Student: The chemical problem here is a mixed surface. One part is a strand that offers backbone hydrogen bonds between greasy and aromatic side chains, and beside it is a loop rich in acidic residues. A binder has to satisfy both at once. The target is a Zn-dependent hydrolase from Candidatus Saccharibacteria, and the starting binder is a 72-residue miniprotein.
Target sequence: MFDIEYKGANTVIISTRNSSLVVNPKLSEYGLKDTIIKDGIELATSGRFLTDDDNFKLSISYPGSYEVSGFSINGFSTSTKEGDDSVIYSINIEDVKIGIVGGVDKELSDDQLESLGVLDILILPVGGGDGLGATAAAMTARKSDANVIIPTNYADSDVNYTAEHDDLDLFLKESGLEVERTAKYKVKSGNTMPEKPTVVVLDRR
Starting binder: MDLRLKVRENEDGELELIFEEVKNPDVSEEELEKAKERLLSLASKIFKKPVDEAKIRKDENGYISFKVIEKR

Here is the predicted structure of the unmutated complex.
Amino acid sequence: MFDIEYKGANTVIISTRNSSLVVNPKLSEYGLKDTIIKDGIELATSGRFLTDDDNFKLSISYPGSYEVSGFSINGFSTSTKEGDDSVIYSINIEDVKIGIVGGVDKELSDDQLESLGVLDILILPVGGGDGLGATAAAMTARKSDANVIIPTNYADSDVNYTAEHDDLDLFLKESGLEVERTAKYKVKSGNTMPEKPTVVVLDRR
Amino acid sequence: MDLRLKVRENEDGELELIFEEVKNPDVSEEELEKAKERLLSLASKIFKKPVDEAKIRKDENGYISFKVIEKR
Repeated sequence: MFDIEYKGANTVIISTRNSSLVVNPKLSEYGLKDTIIKDGIELATSGRFLTDDDNFKLSISYPGSYEVSGFSINGFSTSTKEGDDSVIYSINIEDVKIGIVGGVDKELSDDQLESLGVLDILILPVGGGDGLGATAAAMTARKSDANVIIPTNYADSDVNYTAEHDDLDLFLKESGLEVERTAKYKVKSGNTMPEKPTVVVLDRR
Repeated sequence: MDLRLKVRENEDGELELIFEEVKNPDVSEEELEKAKERLLSLASKIFKKPVDEAKIRKDENGYISFKVIEKR
């Protein structure tokens, strides 16, 4: 049982009863406050999104397997050049598997999707810039067969991206999926996934 | 050197970090020492405290691992 909430740009918080996992918590370059949670875990799809703040007990941005605080996390390298540490992740919480995409600007390959496994929830950028644009994101979402798609990184007047980003509506149109909007996405014990693939748009909080 | 990272919480609540290298028969002592230094640096970053000791182990199949335990 856990919640997912969106802080803007590439940042989400995944909270269980006892622990918090913050994905891509560094927001200061976008004119927002970094998302820092005492005793939480920070997880980044690229090292530039880590805060390295001492309040976090762990800072993850490297491929590998992490079994901590009730999270089972597997990171897979997507780096294609030099020392760029681009990592996508699968996160297991009880019976639910969450895919975290970032640090890629092309549709995920079949091998990358196979590495993530069968996903219940897929969190991915849709606004372009250094990340997936709407078309590549829609194709990745479709190929993943995830029940829930949570878009990030789309244009927002409060987020000062360094490059132009696409509006969320472009991804919604490209996906063709049902859309739900909520402040937090709550995952309860048992089978709580929607019957049909659904884009869940989270309020930026 | 192709290192695979595993981090887990042990029975005492300590964090264990293990780097397991896929078999590489031509690894020199100098390359192993550089890998150890990189591992210690990464472990310090992940655990958010200084880590200056890692144990090196080679298994029966020639795979090399580095193990670090973060003590409470």
How does the starting binder approach that surface?

Tutor: Its first strand lies along the target's strand. The backbones of binder L5 and V7 hydrogen-bond with target S65, and those of V7 and E9 with target E67. The side chains of L5 and V7 rest against target Y66, and L5 also reaches Y62. On the second strand, L15 covers target L58. From the helix, L42 touches target Y62, F47 touches L58, and the backbone of I46 bonds with that of target S59. Just past the helix, the side chain of K48 hydrogen-bonds to S59 and to the backbone of D52 and D53 in the acidic loop, while lying against D54, F56 and L58. No laboratory test stands behind any of this: the structures are computed, and so is every effect on binding.

Student: Begin with L5Q, on the first strand. It trades a greasy side chain for a polar one of similar length. What happens?

Tutor: L5Q is expected to be a weaker binder, so the starting design remains the incumbent. L5 sits against target Y62 and Y66, and its backbone bonds with S65. With Q5 the model can't settle on a reliable arrangement, so there are no new contacts to read. A likely reason is that a polar amide is a poorer partner than leucine for two aromatic rings.

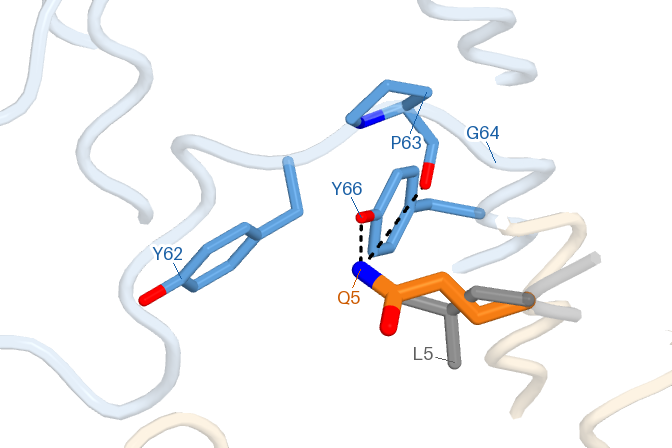
L5Q beside target Y62, P63, G64 and Y66, with the old side chain in gray, the new one in orange and the target's residues in blue. Throughout, dashed lines are the polar contacts of just the one model drawn; the text follows the consensus of the predictions, so the two can differ.

Student: Next door is K6Q, which removes a positive charge. Does that matter?

Tutor: It is predicted to be harmless, with no real change in binding, and the incumbent stays. K6 only grazes target S65, and Q6 does the same. A side chain with so little contact probably has little to lose.

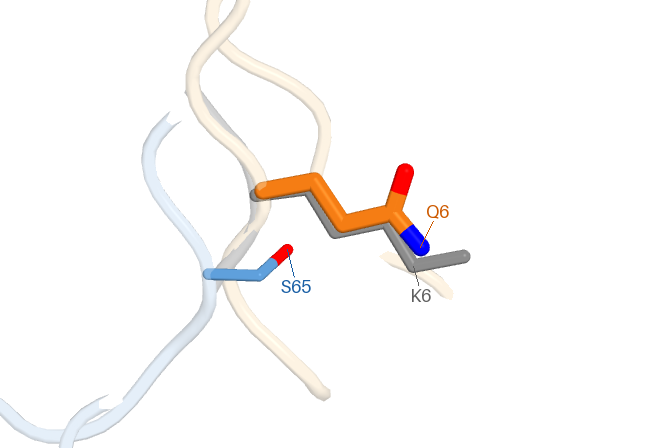
K6Q beside target S65.

Student: Now E9I, further along that strand. A charged side chain becomes a branched, greasy one.

Tutor: This candidate is predicted to be harmful, and it isn't carried forward. In the incumbent, the listed contact of E9 is a backbone hydrogen bond with target E67. With I9 the predicted complex is too uncertain to interpret. Since isoleucine also has a backbone to offer, that one contact doesn't explain the loss. Perhaps the position favors a charged side chain over a greasy one.

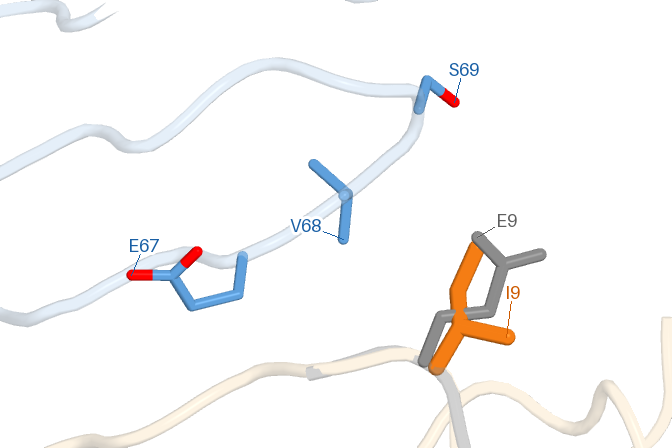
E9I beside target E67, V68 and S69.

Student: Would a flexible greasy side chain do any better there? Take E9M.

Tutor: No, E9M is also expected to be a weaker binder than the incumbent, which stands. The same backbone bond to target E67 is at stake, and again no dependable arrangement emerges. Isoleucine and methionine differ in shape but share the loss of charge, which fits the same tentative inference.

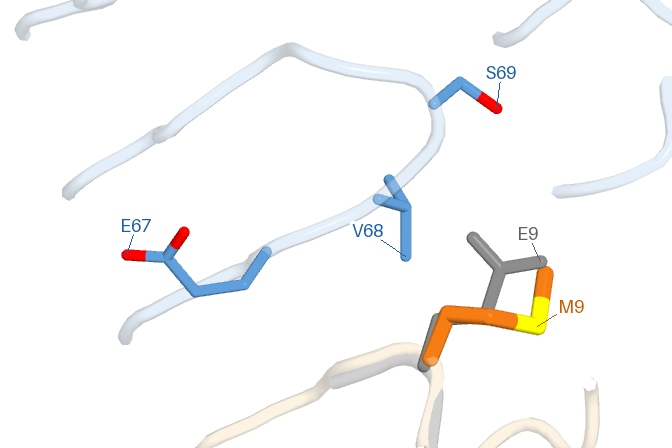
E9M beside target E67, V68 and S69.

Student: Back to position 6, with K6E. This time the charge is reversed rather than removed.

Tutor: Binding is predicted to stay about the same, so the incumbent is kept. E6 brushes target S65 as lightly as K6 did. Positive, neutral and negative side chains all come out level here, which suggests that the position lies too far out of the contact to matter much.

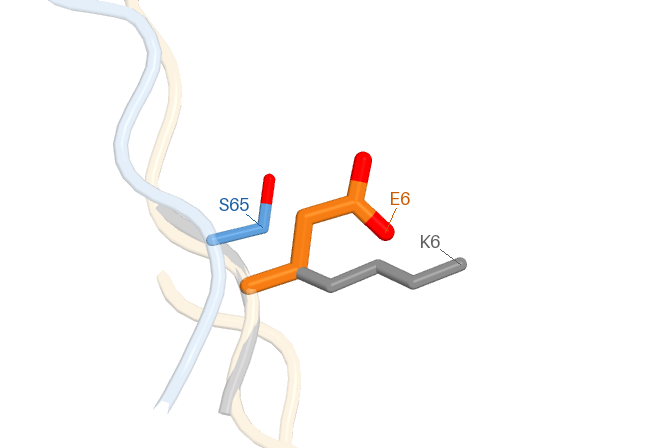
K6E beside target S65.

Student: Move to the helix, where F47V replaces a large aromatic ring with a small branched side chain.

Tutor: F47V is expected to be a much stronger binder, and it becomes the incumbent. The contacts alone wouldn't suggest it. F47 lies against target L58, whereas V47 only skims it, and K48 loses its hydrogen bond to the backbone of D53. One inference is that the bulky ring fits poorly at this spot and a smaller side chain relieves the crowding.

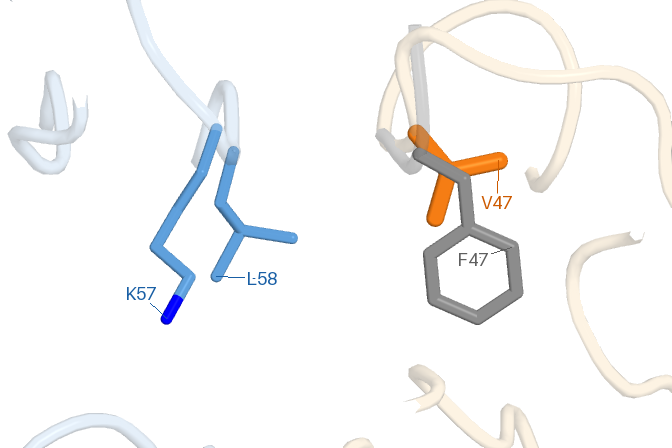
F47V beside target K57 and L58.

Student: From that incumbent, a double substitution: L15I/D26N. The first is on the second strand, the second in a loop.

Tutor: The pair is predicted to be helpful, and it is the new incumbent. In the previous one, L15 touches target V68; I15 sits against L58 instead. V47 now makes fuller contact with L58, and K48 hydrogen-bonds to the backbone of both D52 and D53. Residue 26 has no lasting contact with the target before or after. The better contacts are consistent with the gain, but the two substitutions were never separated, so neither can claim it.

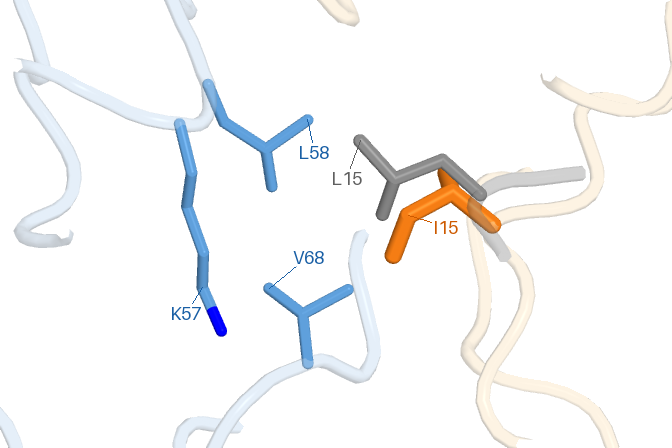
L15I beside target K57, L58 and V68.

Student: What about V7A, in the middle of the first strand? It is still greasy, only smaller.

Tutor: V7A is expected to be a weaker binder, and the incumbent holds. Both residues show the same listed contacts: backbone bonds with target S65 and E67, and a side chain against Y66. The kinds of contact therefore don't reveal the difference. Alanine's smaller side chain probably covers less of the tyrosine.

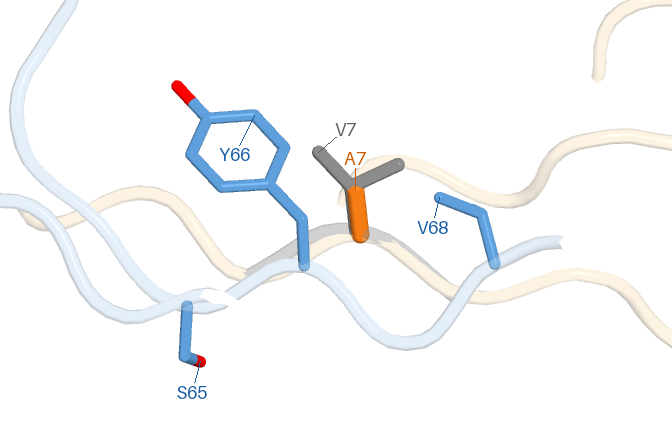
V7A beside target S65, Y66 and V68.

Student: K23D lies in a loop and swaps a positive charge for a negative one. Does the target notice?

Tutor: Apparently not. The candidate is predicted to be harmless, about level with the incumbent, which stays. Neither K23 nor D23 has a steady contact with the target, so distance is the simplest explanation.

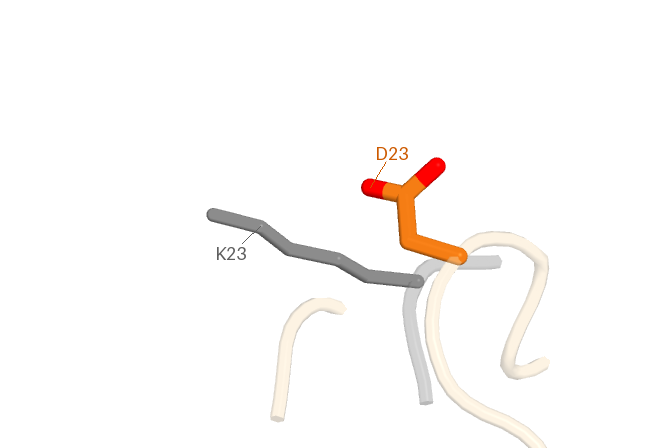
K23D, with no target residue close enough to be drawn.

Student: Here is a pair that adds aromatic bulk twice: V7F/V47W, one on the first strand and one on the helix.

Tutor: It is expected to be a much weaker binder, so the incumbent is unchanged. Yet F7 keeps the backbone bonds with target S65 and E67, and it touches L58 and V68 as well as Y66. R8 also gains a contact with E67. W47, however, only skims K57 and L58, where V47 had rested firmly on L58. More contact at position 7 hasn't brought stronger predicted binding. Excess bulk may be the problem, but the pair doesn't show at which position.

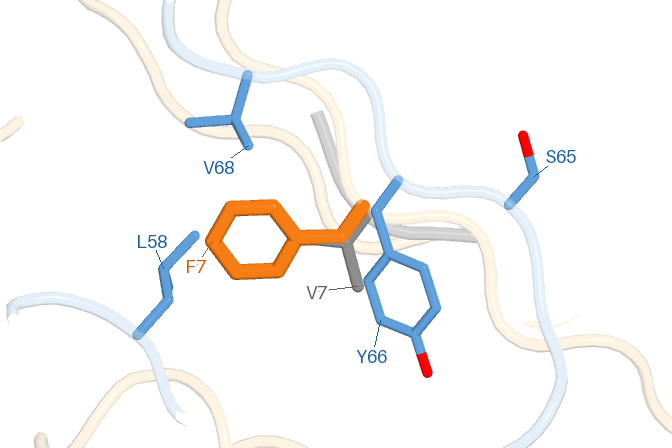
V7F beside target L58, S65, Y66 and V68.

Student: Then V7Y/K48L, which puts another ring at position 7 and removes the charge at position 48.

Tutor: That candidate is predicted to be strongly harmful, and the incumbent remains. Y7 reaches target L58, Y66 and V68 and keeps its backbone bonds. L48 has no steady contact at all, whereas K48 bonds to S59 and to the backbone of D52 and D53, and lies against D54, F56, K57 and L58. E9 also loses a bond to the backbone of S69, and V47 its contact with L58. Leucine can't replace lysine's charge or hydrogen bonds, a plausible part of the loss, though the share due to Y7 is unknown.

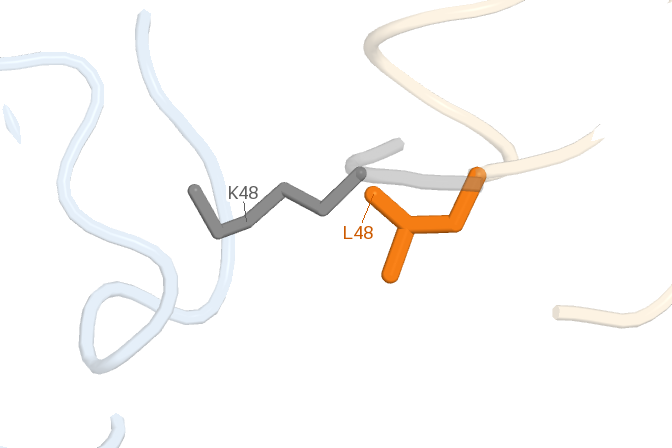
K48L, with the old binder laid onto the new pose and no target residue close enough to be drawn.

Student: Try a small polar residue at position 7 instead, again with tryptophan on the helix: V7N/V47W.

Tutor: This is also expected to be a much weaker binder, and it is set aside. V7 had its two backbone partners and target Y66, and V47 had L58. In the new candidate neither residue can be placed with confidence. Asparagine is a poor match for a greasy contact, but W47 is present too, so the blame can't be divided.

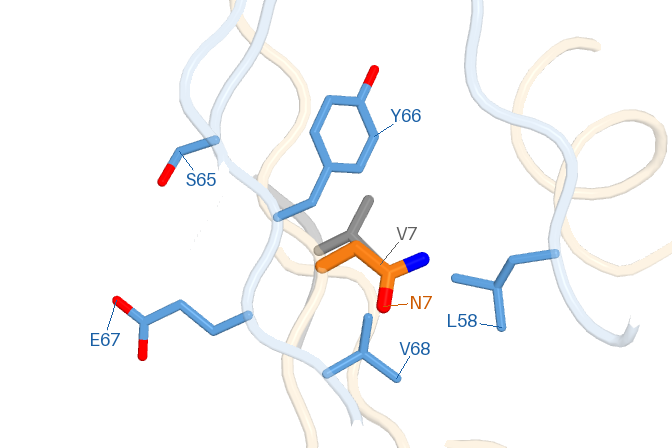
V7N beside target L58, S65, Y66, E67 and V68.

Student: N10L is near the end of the first strand. It turns a polar residue greasy.

Tutor: N10L is predicted to be helpful, and it becomes the incumbent. Residue 10 has no steady contact with the target in either form. Elsewhere, E9 gains a hydrogen bond to target S69, while V47 loses its contact with L58. With one contact gained and one lost, the interface doesn't clearly explain the improvement.

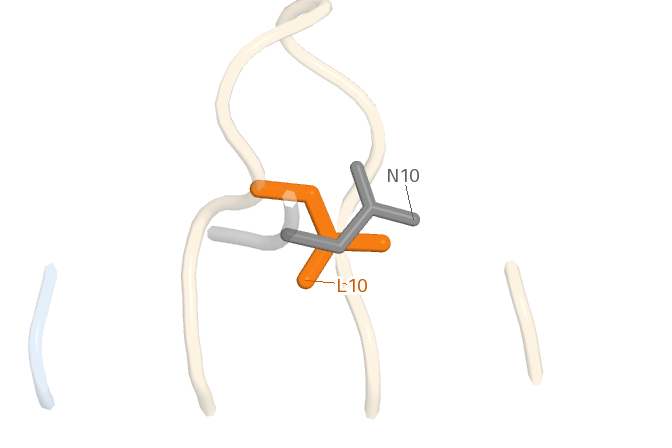
N10L, with no target residue close enough to be drawn.

Student: On that incumbent, consider V7F/E9K: an aromatic at position 7 and a reversed charge at position 9.

Tutor: The pair is predicted to be strongly harmful, and the incumbent stays. By now E9 does a lot: it forms a salt bridge with target K57, hydrogen-bonds to S69 and its backbone, touches V68, and keeps its backbone bond with E67. V7 still has S65, E67 and Y66. With both replaced, the model finds no arrangement it can trust. K9 would place a positive charge near the positive K57, a likely handicap, but F7's part can't be separated.

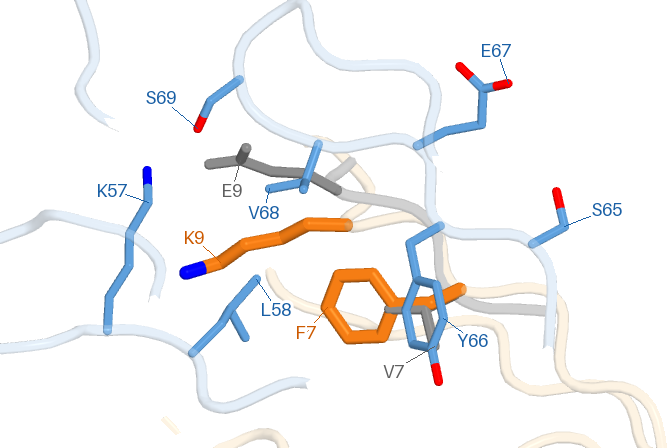
V7F/E9K beside target K57, L58, S65, Y66, E67, V68 and S69.

Student: And L5R/E9H, which changes both ends of that stretch of strand?

Tutor: Much weaker binding is expected, and the incumbent is kept. The whole binder shifts on the target. R5 only grazes S65 and S72, giving up Y62 and Y66, and H9 has no steady contact. V7 loses both backbone bonds and Y66. New contacts appear, with I15 on V68, L17 on Y66 and the backbone of E16 bonded to that of E67, but they don't make up for the losses. Swapping a greasy anchor for a charged one probably contributes, though H9 arrives with it.

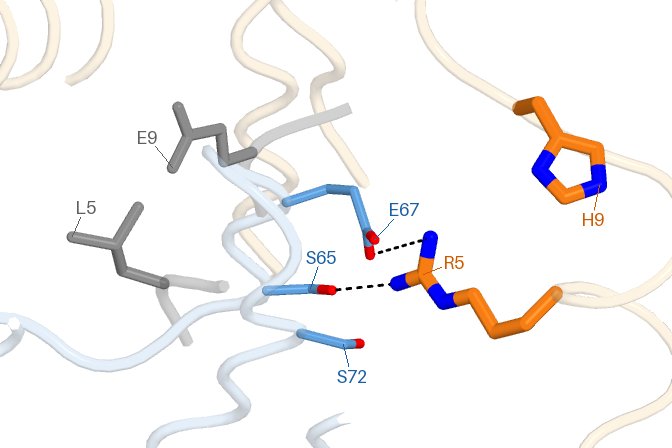
L5R/E9H beside target S65, E67 and S72, with the old binder laid onto the new pose.

Student: R8D/K48R reverses one charge on the strand and keeps the other positive beside the acidic loop.

Tutor: Together they are predicted to be harmless, with binding about level, so the incumbent stands. R8 and D8 both just graze target E67 and V68. K48 bonds to S59 and to the backbone of D52 and D53, and it lies against D54, F56, L58 and S59. R48 keeps those hydrogen bonds and the S59 contact, and adds salt bridges with E42 and D54, but gives up D54, F56 and L58 as packing partners. Gains and losses may roughly cancel, although the pair could also hide opposite effects.

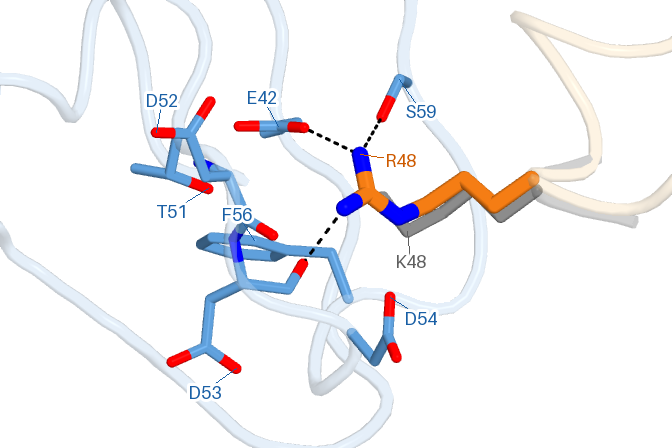
K48R beside target E42, T51, D52, D53, D54, F56 and S59.

Student: Finally for the helix, L39A, which trims a large greasy side chain to a small one.

Tutor: L39A is expected to be a stronger binder, and it replaces the incumbent. Neither L39 nor A39 has a steady contact with the target, and K48 even loses its hydrogen bond to the backbone of D52. The contacts therefore leave this gain unexplained.

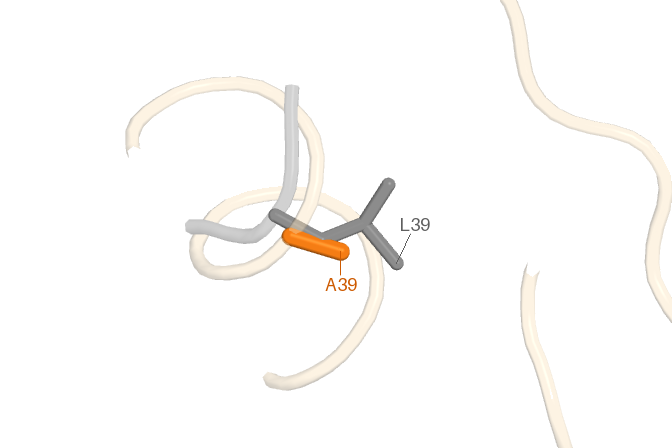
L39A, with no target residue close enough to be drawn.

Student: Which design comes out on top, then?

Tutor: The last incumbent, which carries N10L/L15I/D26N/L39A/F47V and is predicted to bind much more strongly than the starting design.
Final binder: MDLRLKVRELEDGEIELIFEEVKNPNVSEEELEKAKERALSLASKIVKKPVDEAKIRKDENGYISFKVIEKR

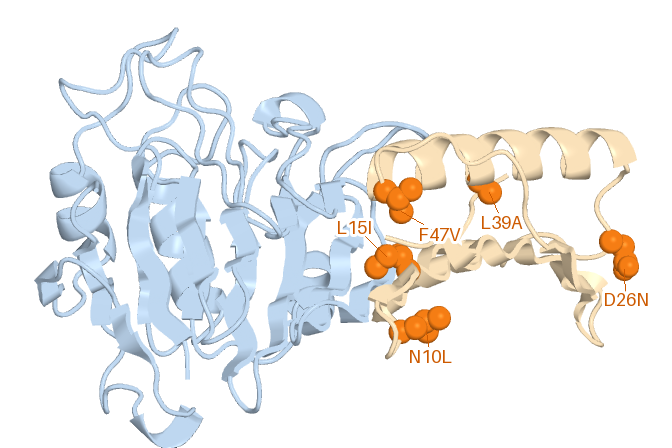
The whole final complex, with the target in pale blue, the binder in pale orange, and the side chains that differ from the start as orange spheres.

Student: What does this target want from a binder?

Tutor: The predictions favor a first strand that pairs with target S65 and E67 and presents the right side chains. Position 5 should stay greasy: leucine meets Y62 and Y66, glutamine alone is harmful, and arginine fails alongside E9H. Position 7 favors valine. Alanine alone is worse, while phenylalanine, tyrosine and asparagine appear only in poor pairs, so their own effects remain uncertain. Position 9 favors glutamate, which in the final design reaches K57, V68 and S69; isoleucine and methionine are each harmful alone.

Student: And beyond that strand?

Tutor: Position 48 calls for a long, positive side chain that can hydrogen-bond to S59 and the acidic loop. Lysine does this, arginine looks tolerable when paired with R8D, and leucine sits in a much weaker pair. At position 47, valine is strongly favored over phenylalanine, and tryptophan occurs only in two failed pairs, so bulk there is best avoided. Isoleucine at position 15 suits L58, though its benefit is tied up with D26N. L42 against Y62 and the backbone of I46 at S59 persist in the final design, but neither position was varied. Positions 6 and 23 tolerate the changes tried. N10L and L39A warn against judging by contacts alone, since both are predicted to help without touching the target steadily.